Client: The target is ribosomal protein S18-alanine N-acetyltransferase from Vagococcus: MVKEIDTNKLGEAFYQISATSFDQGSPWSKEQFISFFNQEHHIHVIAERDNEIAGFLLLSFCYEDSEIELIATSSEYQRSGVGQELMLKGLELLKENEVTRLLLEVRESNEKAQLFYKKIGFKELGRRKKYYHKPQEDALIWHLDL

The starting antibody Fv, with its heavy chain (HC) and light chain (LC) each numbered sequentially, is: VH: QVQLQQSGPELVRPGASVKMSCKASGYTFTKYYIHWVKQRPGQALEWIGMIYPNSGSTTLNQKFRGKATLNVDKSSNTAYMQLSSLTSEDSAVYYCARLRAGDAYWGQGTTLTVSS VL: DIQMTQSPASLSASVGETVTITCRASENIFNRLTWYQQKQGKSPQLLVYNADILAEGVPSRFSGSGSGTQFSLKINSLQPEDFGGYFCQHYFTYPLTFGGGTKLEVK

Consultant: Every structure and outcome here is a computed prediction, with no laboratory measurement behind it.

Client: What does LC R32E do?

Consultant: The starting design has no reliable placement on the target, so LC Arg32 has no known partners. This candidate scores below it. The placement stays uncertain, so contacts cannot explain the cost of reversing the charge.

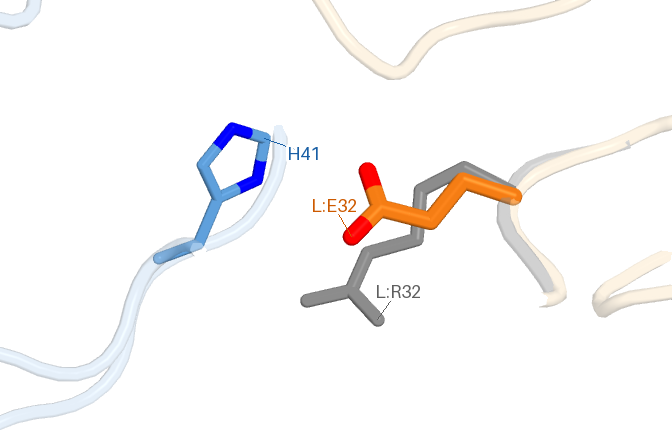
LC R32E near target His41, with the old binder overlaid on the new pose; old side chains are gray, new ones orange and target residues blue. Dashes in these pictures mark polar contacts in a single prediction; only those that persist from model to model count as bonds in the text.

Client: And HC Y52L?

Consultant: HC Tyr52, in CDR-H2, likewise has no dependable contacts. Leucine scores below the start. It gives up an aromatic ring and a hydroxyl, but without a settled pose the reason is unclear.

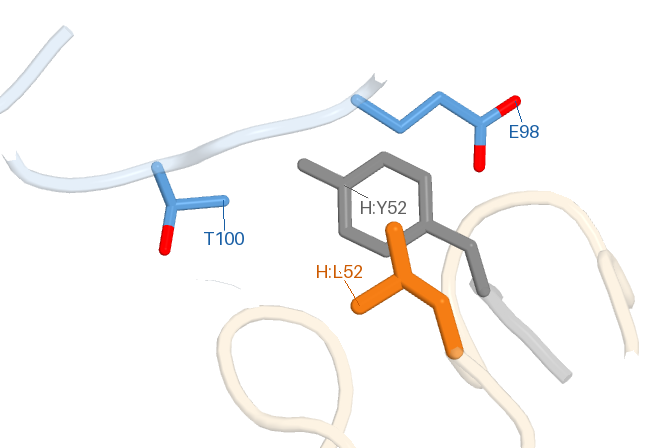
HC Y52L beside target Glu98 and Thr100.

Client: What about LC T93S?

Consultant: LC Thr93 lies in CDR-L3, its partners unknown. The candidate scores above the start and becomes the best design so far. The antibody now has a credible pose, though LC Ser93 only grazes target Cys62 and Tyr63. Losing a methyl group may help the loop settle.

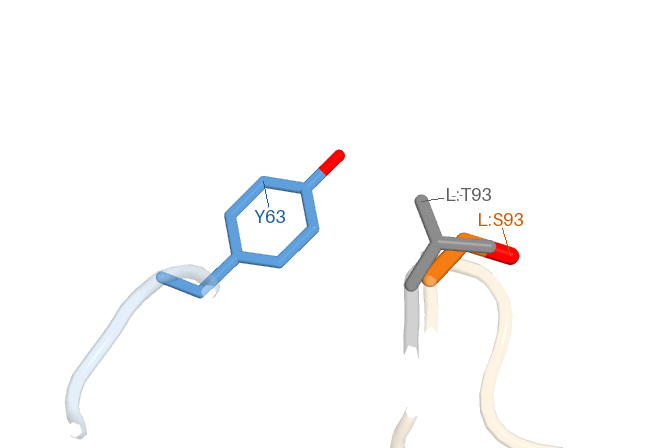
LC T93S near target Tyr63, with the old binder overlaid on the new pose.

Client: Suppose HC R100K and HC A101E come together.

Consultant: In CDR-H3, HC Arg100 lies against target Glu64 and the like-charged Arg101, hydrogen-bonds to the target's Thr100 backbone and forms a salt bridge with its Asp145. The HC Ala101 backbone bonds to target Arg101. The pair scores far below the best design so far, and the pose becomes unreliable. Nearby acidic target residues may repel the glutamate, but the two effects cannot be separated.

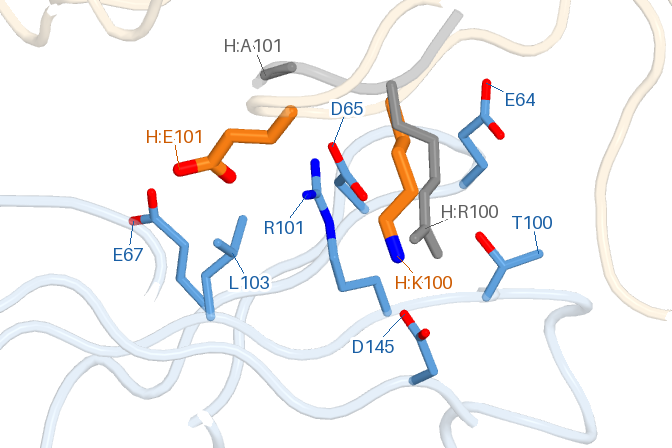
HC R100K and A101E overlaid on the earlier pose, among target Glu64, Asp65, Arg101 and Asp145.

Client: How does LC N50Y fare?

Consultant: LC Asn50, in CDR-L2, only brushes target Glu67 and Arg128. Tyrosine scores far above the best design so far and is carried forward. Its ring rests on target Leu103, probably covering a hydrophobic patch that asparagine is too short and polar to use.

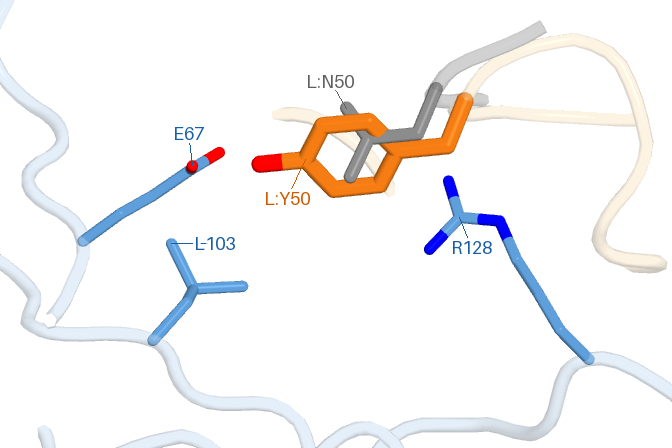
LC N50Y with target Glu67, Leu103 and Arg128.

Client: What happens with HC Y52W?

Consultant: HC Tyr52 now sits against target Glu98 and Thr100. With tryptophan, the candidate scores far below the best design so far. The ring keeps only Thr100. HC Ser55 and Ser57 lose their hydrogen bonds to target Glu98, and HC Tyr32 its bond to target Asp145, although HC Tyr33 gains one to Glu98. Since leucine also falls short, tyrosine's particular shape seems to suit this spot.

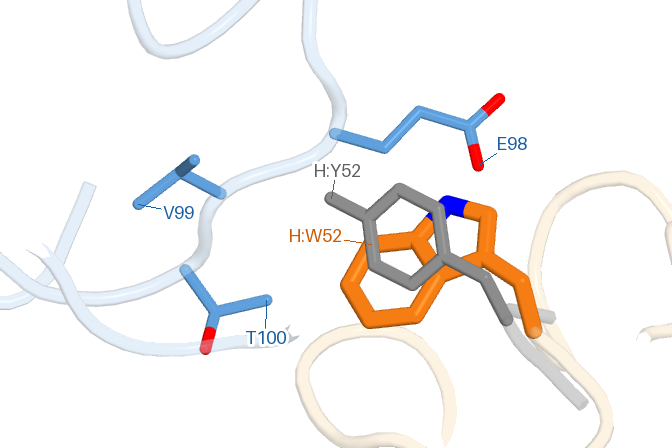
HC Y52W beside target Glu98, Val99 and Thr100.

Client: And HC Y32N with HC Y33I?

Consultant: In CDR-H1, HC Tyr32 hydrogen-bonds to target Asp145, while HC Tyr33 contacts target Glu64 and Thr100 and bonds to the Glu98 backbone. Together the substitutions score below the best design so far. HC Asn32 merely skims target Glu64, and HC Ile33 meets target Tyr63 and Glu64. HC Lys31 gains contacts, but apparently too little to replace the lost hydrogen bonds.

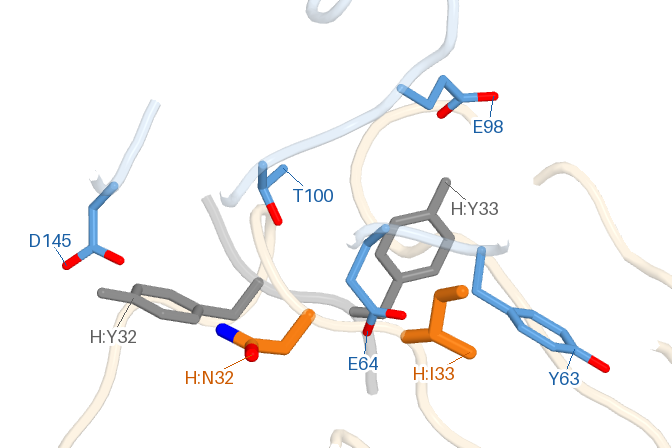
HC Y32N and Y33I with target Tyr63, Glu64, Glu98, Thr100 and Asp145.

Client: What does LC D52S change?

Consultant: LC Asp52 makes a salt bridge with target Arg128. Serine scores about level with the best design so far and is not kept. It hydrogen-bonds to the same arginine, suggesting that a neutral polar partner is enough.

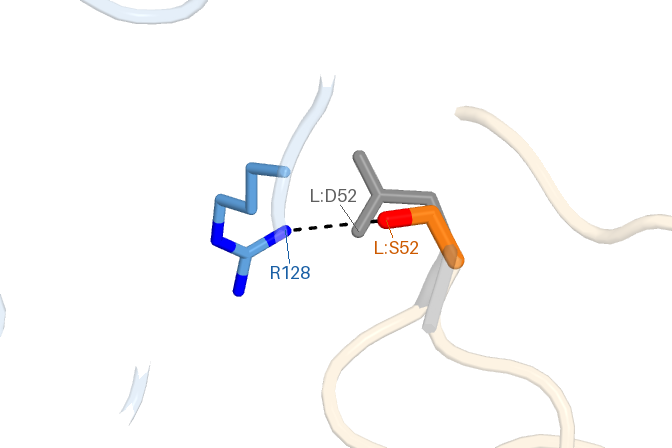
LC D52S facing target Arg128.

Client: How about HC A101V with LC Y94G?

Consultant: HC Ala101 has its backbone bond to target Arg101, and LC Tyr94 leans on target Tyr63. This candidate scores above the best design so far, and both substitutions stay. HC Val101 keeps that bond and adds packing and a backbone bond with target Asp65. The LC Gly94 backbone bonds to target Tyr63, which HC Trp47 now touches too. HC Arg100 gains a salt bridge to target Glu64, while HC Tyr32 and His35 lose hydrogen bonds. The target's Tyr63 loop may nestle in better, but neither substitution can take sole credit.

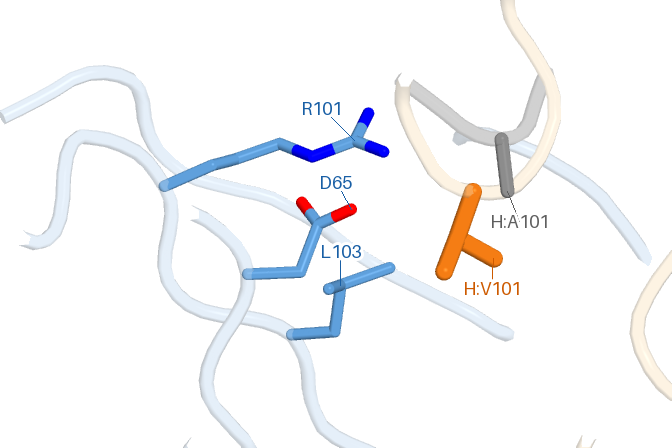
HC A101V with target Asp65, Arg101 and Leu103.

Client: And HC V101A with LC P95S?

Consultant: HC Val101 engages target Asp65 and Arg101, whereas LC Pro95 hardly reaches target Tyr63. The result scores far below the best design so far. Alanine keeps only the Arg101 bond, and serine remains marginal. HC Trp47 loses target Tyr63, and HC Arg100 loses its Glu64 salt bridge and Asp65 contact. Lost valine bulk, a CDR-L3 loosened without proline, or both could be responsible.

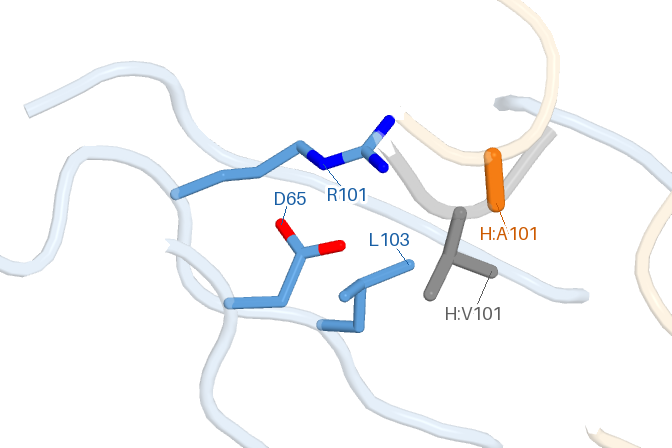
HC V101A with target Asp65, Arg101 and Leu103.

Client: What comes of LC N31R?

Consultant: LC Asn31, in CDR-L1, lightly touches target Glu105 and Arg128. Arginine scores roughly even with the best design so far, which stands. It hydrogen-bonds to target Tyr131 but brings positive charge near target Arg128, and the two may cancel.

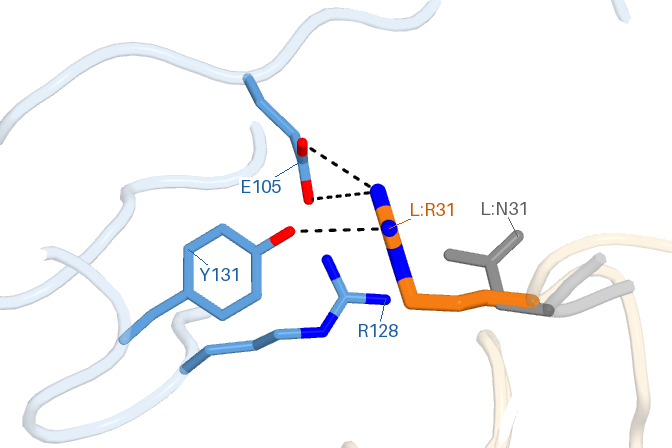
LC N31R among target Glu105, Arg128 and Tyr131.

Client: And HC S55T?

Consultant: HC Ser55 hydrogen-bonds to target Glu98. There is no real change with threonine, so serine stays. The bond persists, presumably because both residues offer a hydroxyl.

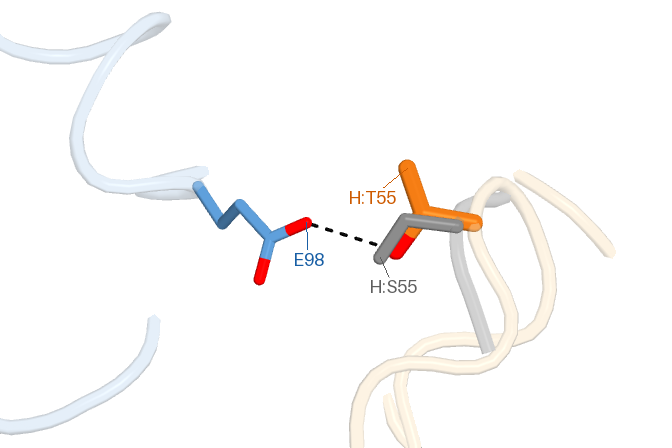
HC S55T beside target Glu98.

Client: What about HC M50F with HC R100K?

Consultant: HC Met50 rests against target Tyr63. HC Arg100 bridges to target Glu64 and Asp145 and contacts its Asp65, Thr100 and Arg101. The candidate scores on a par with the best design so far and is not adopted. Phenylalanine still meets Tyr63. Lysine keeps the Asp145 bridge and Thr100 bonds but drops the Glu64 bridge and Asp65 contact. That tolerance points to HC A101E as the earlier problem, though the surrounding sequence differs.

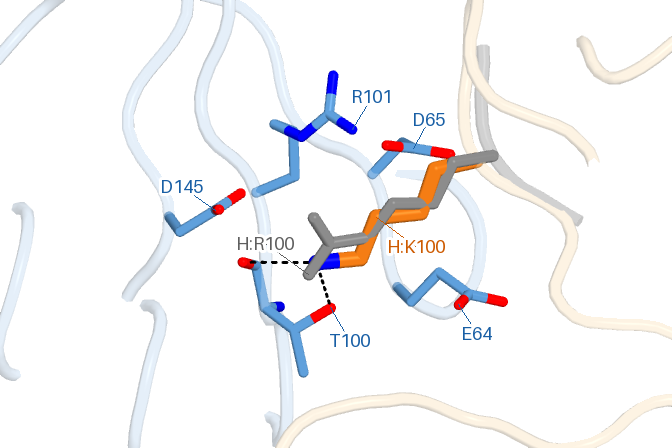
HC R100K with target Glu64, Asp65, Thr100, Arg101 and Asp145.

Client: And LC Y50N with LC F92S?

Consultant: LC Tyr50 now lies against target Glu67, Leu103 and Ile141, hydrogen-bonding to Glu67 and, through its backbone, to Arg128. LC Phe92 just grazes target Cys62. This pair scores below the best design so far. Asparagine retains only the backbone bond, and serine stays peripheral. Losing the tyrosine is the likelier cause, given its earlier benefit alone.

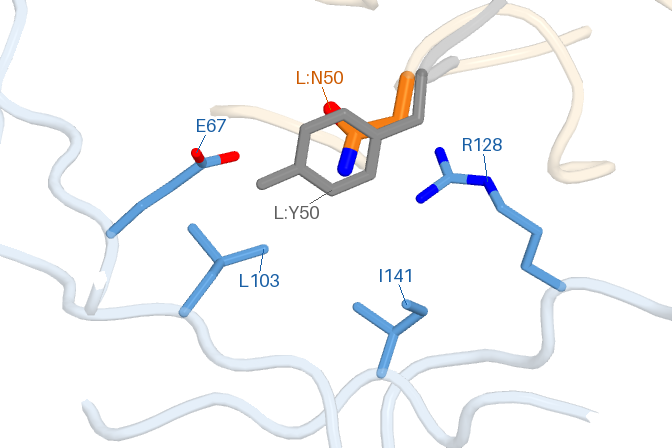
LC Y50N with target Glu67, Leu103, Arg128 and Ile141.

Client: Which design is best overall?

Consultant: The one carrying LC T93S, N50Y and Y94G with HC A101V. It scores far above the start and has a confidently predicted interface: VH: QVQLQQSGPELVRPGASVKMSCKASGYTFTKYYIHWVKQRPGQALEWIGMIYPNSGSTTLNQKFRGKATLNVDKSSNTAYMQLSSLTSEDSAVYYCARLRVGDAYWGQGTTLTVSS VL: DIQMTQSPASLSASVGETVTITCRASENIFNRLTWYQQKQGKSPQLLVYYADILAEGVPSRFSGSGSGTQFSLKINSLQPEDFGGYFCQHYFSGPLTFGGGTKLEVK

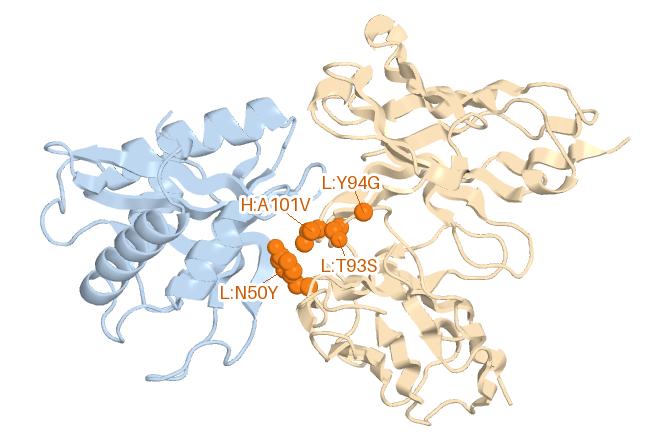
The final complex, with the target pale blue, the binder pale orange and side chains that differ from the start as orange spheres.

Client: What does this target want from a binder?

Consultant: The predictions favor tyrosine at LC 50, covering target Leu103 and Ile141 while bonding to Glu67. Target Tyr63 is cradled by HC Trp47, HC Met50 and LC Leu96, with small residues favored at LC 93 and, alongside HC Val101, at LC 94.

The acidic surface suits positive partners: arginine, or possibly lysine, at HC 100 for target Asp145, and LC Arg32 for target Glu67 and Glu69. Around target Glu98 and Thr100, the models favor tyrosines at HC 33 and 52 and hydroxyls at HC 55 and 57. Target Arg128 accepts aspartate or serine at LC 52.

They disfavor glutamate at LC 32 and probably HC 101, leucine or tryptophan at HC 52, replacing both CDR-H1 tyrosines, and giving up HC Val101 and LC Pro95 together.